# Side-chain swaps in a nanobody against a schistosome protein

Our target is a glycolipid transfer protein domain-containing protein from Schistosomatidae.

Here is its sequence: MITFFSNIPIFKDEKNLDIQTFLQLSKMICDFFGLCDSKFSLLRNDVEGNIKKVSRASTNLHVNTLYDLLANEINRDDSSGSIGLLWLKRTFQFLICFLHYFAQSKNNELIRDMIIRAYDKTLTRYHNKLMRHAFRFVLLIVPKRSVFIRKLGLEQDNCELLFVLLIVPKRSVFIRKLGLEQDNCELLVLREAGQFAVSVEAHVQTLNRMLVLFGLEDPLIS

And here is our starting nanobody, numbered straight along the chain: QVQLVETGGGLVQPGGSLRLSCAASGFTFSESMMGWARQVPGKGLEWVSYINGAGISKYQSSVKGRFTISRDNAKSTVYLQMNSLKPEDTAVYYCARTILIGGPGLNSLKVYYWGQGTQVTVSS

Here is the predicted structure of the unmutated complex.
């Protein structure tokens, strides 16, 4: 009956996205990554850091919509809210792409492969060659989280680029977690993941157009 | 193919005015950030102003209050109104389709396409 995708935040005005609803929706990204492994707090901290940048900018500028945040930051020395918003949008594009593959997936498909495909279609264009190899290496080869975390600790300032590094559960385990441990939840989980992706995609496209309009996102690649 | 064609340059006396125009084609103008840069004789290229798709603009400090960038999306044209011109404003002025990388400052601009330029000469 109820899954992880239940109670999706609803925007009052789909053409003028309010910040509080957007941040609630962005919190679901943090929760989604929490389903994979609680010891990978760096991935959740990256998304949470961007949420805090947007939230702080909203408070300091006394603005309530994404458009007004972008408009009011463009002429200020501190653009951290706009940069946080840009990376949250890019994260949503990755997540939506993954959820489309996941909703269409069959029992013999690996979550790891779906993540790689989603990364290649969405985030790879924003990463240099070294980061691209690190992303794929972690998904395929690194067996212990503690060794990998020590390597990444030397580059903490680039956490936004590393938020997708996950220890990837088996598809069946992931489905049960999204189904809140209910029996026979696979079809419900896949359907609701697809519906969530479609619903959120329209909002992400609206935000992407705003970022393009403000000159902060590349219209040729997004 | 992208085209940016600047017009409106010329010779003007100090204190005079000129209006530069840049007609754009080959891309979605209304969603694009546009800018003006200038090549001052004996110096490098420097940014003068930009205007984003939302109509919000930024100016170099030396021209703020004297120059106004504007756009007409129906005509796919960006303008630079230059008032109170000084000899130091003598340059070739280039229109550009741009994007901001790393922040909103003029130093953060990256160029997709340059126009061919128009000469502005301010002399008595």
């Amino acid at each position: 009956m109820i899954t992880f995708f239940s109670n999706i935040p609803i925007f009052k005005d789909e053409k003028n996205l309010d910040i509080q609803t957007f941040l609630q929706l962005s919190k679901m990204i943090c929760d989604f990554f929490g389903l994979c492994d609680s010891k990978f707090s760096l991935l959740r901290n990256d998304v949470e850091g961007n949420i805090k940048k947007v939230s702080r900018a909203s408070t300091n500028l006394h603005v309530n919509t994404l458009y007004d945040l972008l408009a009011n930051e463009i002429n200020r020395d501190d653009s951290s809210g706009s940069i946080g918003l840009l990376w949250l949008k890019r994260t949503f594009q990755f997540l939506i792409c993954f959820l489309h593959y996941f909703a269409q997936s069959k029992n013999n498909e690996l979550i790891r492969d779906m993540i790689i495909r989603a990364y290649d279609k969405t985030l790879t264009r924003y990463h240099n060659k070294l980061m691209r190899h690190a992303f794929r290496f972690v998904l395929l080869i690194v067996p212990k989280r503690s060794v990998f975390i020590r390597k990444l600790g030397l580059e903490q300032d680039n956490c936004e680029l590393l938020f997708v590094l996950l220890i990837v559960p088996k598809r069946s385990v992931f489905i049960r977690k999204l189904g809140l441990e209910q029996d026979n939840c696979e079809l419900l989980v896949l359907r609701e993941a697809g519906q969530f992706a479609v619903s959120v995609e329209a909002h992400v496209q609206t935000l992407n157009r705003m970022l393009v309009l403000f000159g902060l996102e590349d219209p040729l690649i997004s | 193919q992208v085209q940016l064609v600047e017009t409106g340059g010329g010779l003007v006396q100090p204190g005079g005015s000129l209006r530069l125009s840049c007609a754009a084609s080959g891309f979605t103008f209304s969603e694009s950030m546009m800018g003006w840069a200038r090549q001052v004789p004996g110096k490098g290229l420097e940014w003068v102003s930009y205007i984003n798709g939302a109509g919000i603009s930024k100016y170099q400090s030396s021209v703020k209050g004297r120059f106004t960038i504007s756009r007409d999306n129906a005509k796919s044209t960006v303008y630079l109104q230059m008032n109170s011109l000084k000899p130091e404003d003598t340059a070739v002025y280039y229109c550009a389709r741009t994007i901001l990388i790393g922040g909103p400052g003029l130093n953060s601009l990256k160029v997709y396409y340059w126009g061919q330029g128009t000469q502005v000469t301010v002399s008595s």

Nothing here comes from the bench: every structure and every change in binding is computed.

## E31S+I99L

We begin with two swaps. The binder's E31, in CDR1, grazes target V212 and L213, while its I99, in CDR3, rests against target E217 and D218. Given E31S+I99L, the mutant is expected to roughly equal the starting design in binding.

S31 stays at the fringe, L99 adds target G215, and binder K110 forms a salt bridge with target D218. The extra contacts bring no clear benefit, so the starting design remains our template, the best so far, on which we build.

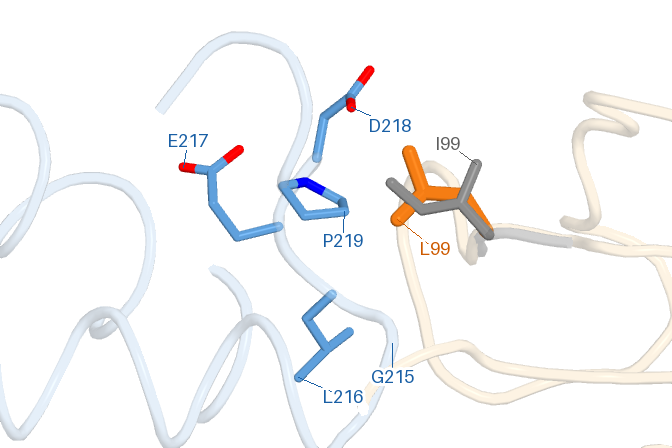
I99L beside target G215, E217 and D218, with the old side chain gray, the new one orange and the target's residues blue. Each close-up shows one of several predicted models, with close polar atoms joined by dashes; a bond that most other predictions lack is treated as absent in the text.

## Y112H

Now take Y112 in CDR3, which hydrogen-bonds to target D218 and lies against both D218 and L220. Next to the template, the Y112H mutant is predicted to bind worse.

Histidine keeps the hydrogen bond and the L220 contact but no longer packs against D218, and binder I99 loses target E217. The smaller, more polar ring probably covers this patch less well. We keep tyrosine.

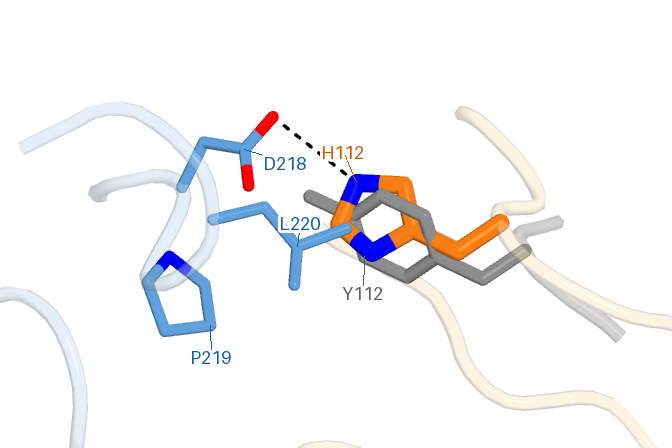
Y112H with target D218, P219 and L220.

## I56V

Over in CDR2, I56 meets a hydrophobic patch made of target A71, I74 and F214. Valine is just one carbon smaller. Per the model, binding after I56V moves sharply downward from the template.

V56 reaches only I74. The shorter side chain seems unable to span the patch, and we leave this swap behind.

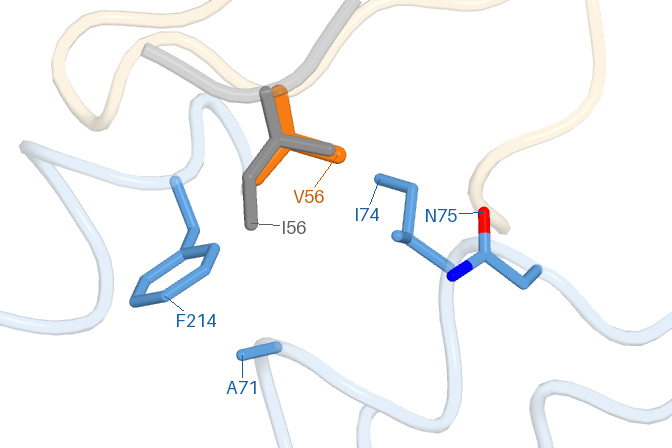
I56V facing target A71, I74 and F214.

## G53Q

In the same loop, G53 makes a backbone-to-backbone hydrogen bond with target L213. Assuming the binder acquires G53Q, the complex is predicted to be far less stable.

The model cannot place this mutant reliably, so we have no contacts to read. Perhaps the backbones approach too closely to accommodate glutamine. Glycine stays.

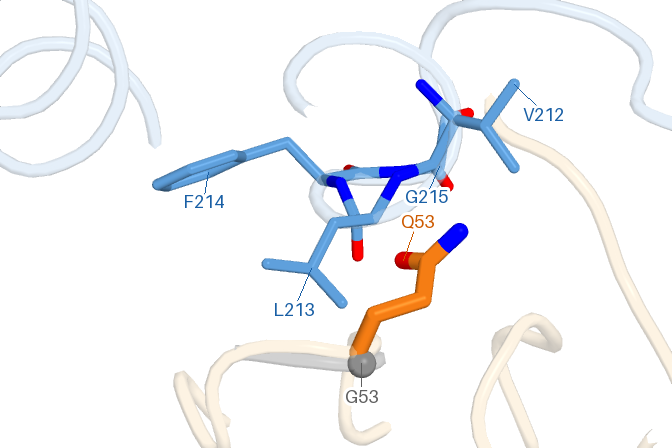
G53Q overlaid on the template's pose, near target V212 through G215.

## I56F

Back to binder I56 and its patch of target A71, I74 and F214, this time with an aromatic ring. Given I56F, the mutant is expected to surpass the template in binding.

F56 keeps those partners and extends to target Y67. Nearby, binder A54 gains a backbone hydrogen bond with target L213. Recall the valine: together, the results suggest that this patch rewards fuller hydrophobic coverage. I56F joins the template.

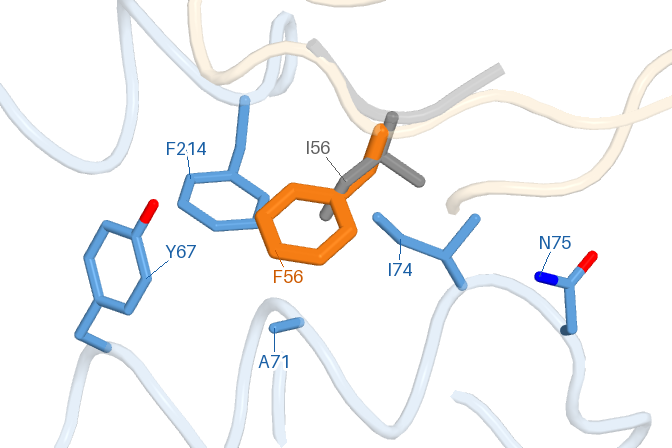
I56F among target Y67, A71, I74 and F214.

## M33L+P104Y

M33 in CDR1 touches target G215, and P104 in CDR3 sits against target I74 and S79. Compared with our new template, the M33L+P104Y mutant is predicted to bind better.

L33 still touches G215. Y104 keeps proline's partners, adds target E73, S82 and L216, and hydrogen-bonds to S82 and the backbone of target L70. Binder F56, meanwhile, lets go of Y67. Tyrosine plausibly suits a site offering both nonpolar surface and polar partners, but the swaps arrive together, so we cannot credit either alone. We carry both forward.

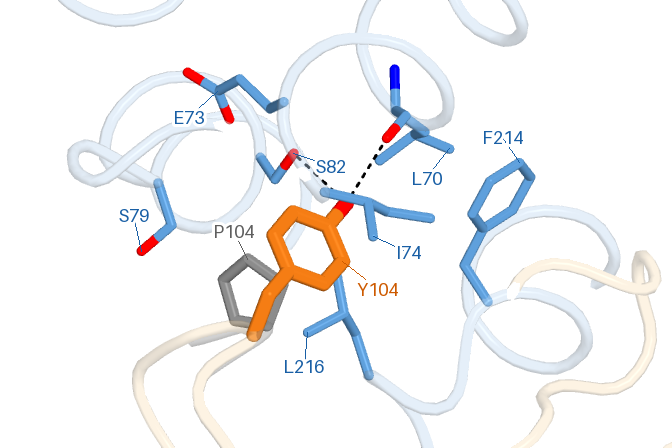
P104Y surrounded by target L70, E73, I74, S79, S82 and L216.

## G53L+R97W

Here we change binder G53, with its backbone bond to target L213, and R97 in CDR3, which only brushes target P219 and L220. In the model, G53L+R97W shifts binding downward relative to the template.

L53 keeps the bond and leans on L213, while W97 settles against L220. Those contacts don't explain the loss, and either swap could be responsible. We take neither.

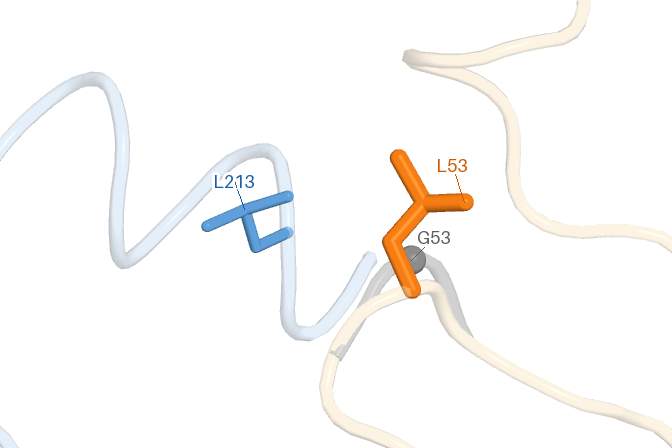
G53L next to target L213.

## G53A

What about just a methyl group on binder G53, beside that same bond to target L213? With G53A in the binder, the complex is expected to be about as stable as before.

The bond survives, and binder A53 and A54 both rest against L213. There appears to be room for a methyl group, but little to gain from it. The template keeps glycine.

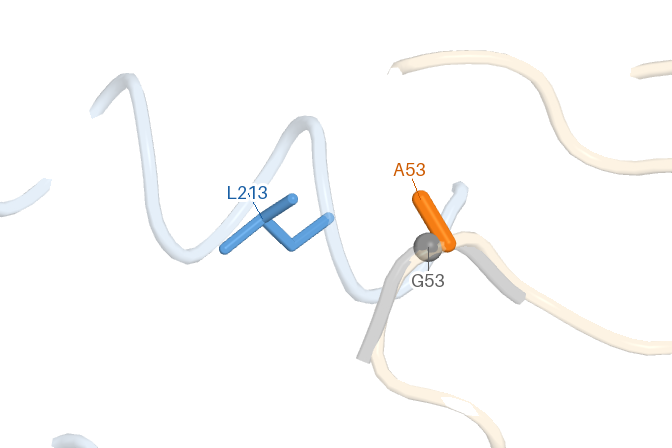
G53A alongside target L213.

## F56W+Y104F

Now we swap two of the binder's rings. F56 covers target A71, I74 and F214. Y104 lies against target E73, I74, S79, S82 and L216, with hydrogen bonds to L70 and S82. Given F56W+Y104F, the mutant is expected to fall far short of the template in binding.

No trustworthy arrangement of the complex emerges. Tryptophan may be too bulky for its patch, and phenylalanine lacks tyrosine's hydrogen-bonding hydroxyl, but we cannot separate the two effects. Both swaps are dropped.

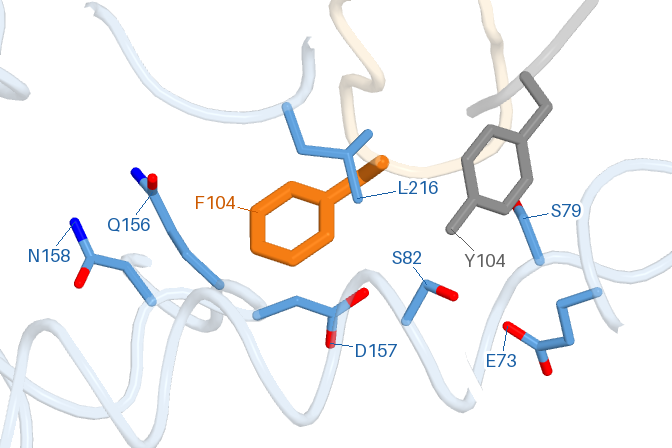
Y104F overlaid on the template's pose, with target residues including E73, S79, S82 and L216.

## Y112F

In the current template, binder Y112 still hydrogen-bonds to target D218. Set beside that template, the Y112F mutant is predicted to bind about equally well.

F112 gives up the bond and packs against D218 instead. Remember that histidine kept the bond and fared worse, though in an earlier template. We can infer that the six-membered ring may matter more than the hydrogen bond. Tyrosine stays.

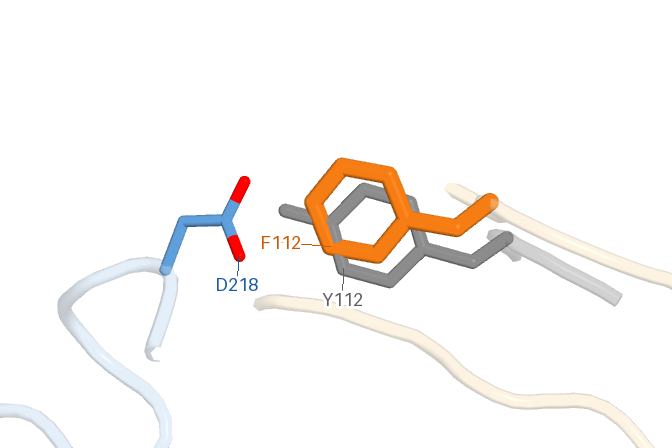
Y112F beside target D218.

## E31Y+I99K

Binder E31 now skims target V212, L213 and P219, and binder I99 lies along target L216, E217 and D218. According to the model, binding after E31Y+I99K drops far below the template's.

The mutant's placement is too uncertain to interpret. You might expect lysine to suit those acidic neighbors, but it may sacrifice nonpolar packing, or tyrosine may crowd the edge of the interface. The template is unchanged.

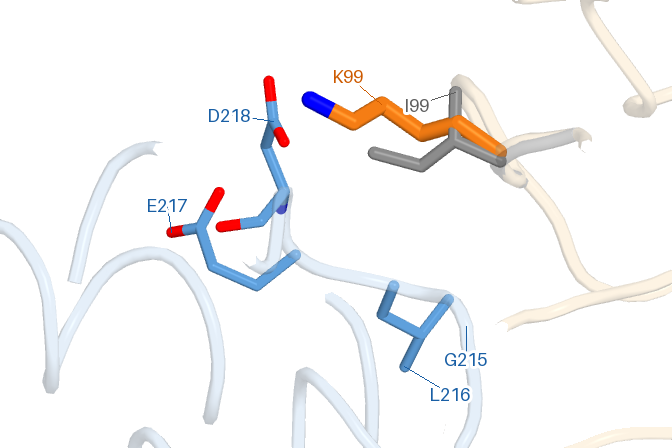
I99K overlaid on the template's pose, by target G215 through D218.

## G53F+G103W

Next, two binder glycines become aromatic: G53, bonded to the backbone of target L213, and G103 in CDR3, in faint contact with target S79, I83 and L216. Assuming the binder acquires G53F+G103W, the modelled complex will be much less stable.

Again we get no dependable structure. Either ring could clash with the target or distort a loop that relies on glycine's flexibility. Both glycines remain.

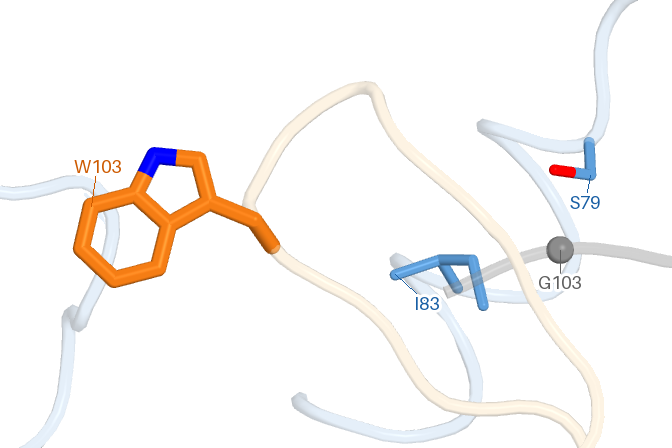
G103W overlaid on the template's pose, near target S79 and I83.

## G53N+G102S

This pair puts polar side chains on binder G53, the backbone partner of target L213, and on G102 in CDR3, which hardly reaches target S79 and I83. Given G53N+G102S, we expect binding to trail the template's by a wide margin.

N53 holds the bond and presses on L213, while binder N52 loses its own L213 contact. S102 remains peripheral. Other contacts appear, so the cause is unclear, though losing either glycine might strain its loop. We keep neither swap.

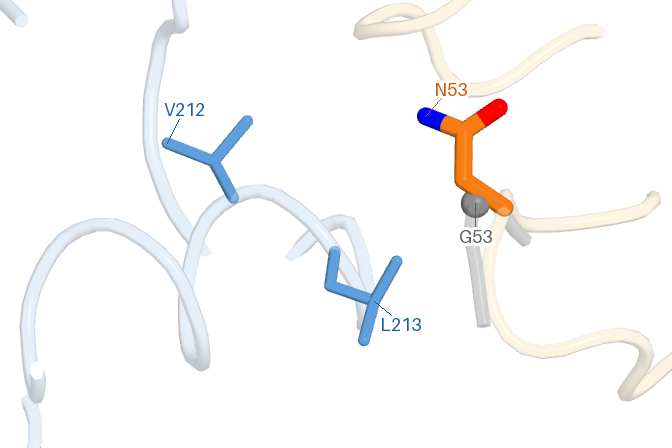
G53N with target V212 and L213.

## G53K

Now binder G53 alone, at its backbone bond to target L213, becomes lysine. Next to the template, the G53K mutant is predicted to bind far worse.

K53 retains the bond and contacts L213, but binder N52 loses L213, and binder A54 trades target F214 for L213. A long side chain here probably nudges CDR2 out of its seat, which would also fit the glutamine result. The template stands.

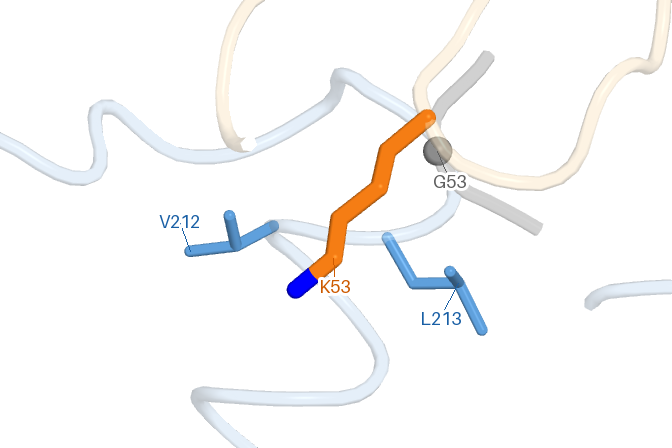
G53K near target V212 and L213.

## M33L+I56F+P104Y: what this target wants

Our best design carries M33L+I56F+P104Y. Its interface is modelled with confidence, and it is predicted to bind far better than the starting nanobody.

Here is its sequence: QVQLVETGGGLVQPGGSLRLSCAASGFTFSESLMGWARQVPGKGLEWVSYINGAGFSKYQSSVKGRFTISRDNAKSTVYLQMNSLKPEDTAVYYCARTILIGGYGLNSLKVYYWGQGTQVTVSS

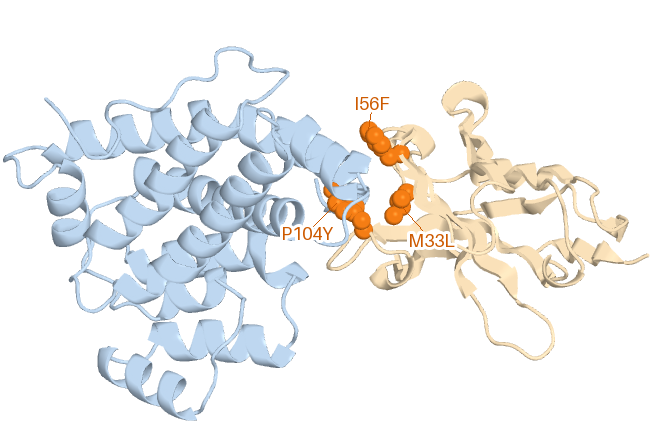
The whole complex, with the target pale blue, the binder pale orange and the side chains changed by M33L+I56F+P104Y as orange spheres.

So what do the predictions favor? First, aromatic side chains around target I74. At binder position 56, phenylalanine covers the hydrophobic patch better than isoleucine, and valine appears too short. At 104, they favor tyrosine, which offers both packing and hydrogen bonds, although we only see its benefit together with leucine at 33.

Second, they favor a close fit along target L213 through D218. Binder G53, A54 and L100 supply backbone hydrogen bonds, and position 53 does best as glycine or alanine. A branched hydrophobic residue, isoleucine or leucine, suits binder position 99, and tyrosine or phenylalanine suits 112.

They disfavor histidine at 112, and every mutant with something larger than alanine at 53 loses ground. F56W+Y104F and E31Y+I99K are combinations to avoid, though we cannot assign the blame within either pair. And as position 53 shows us, a new contact need not improve predicted binding: check what its neighbors give up.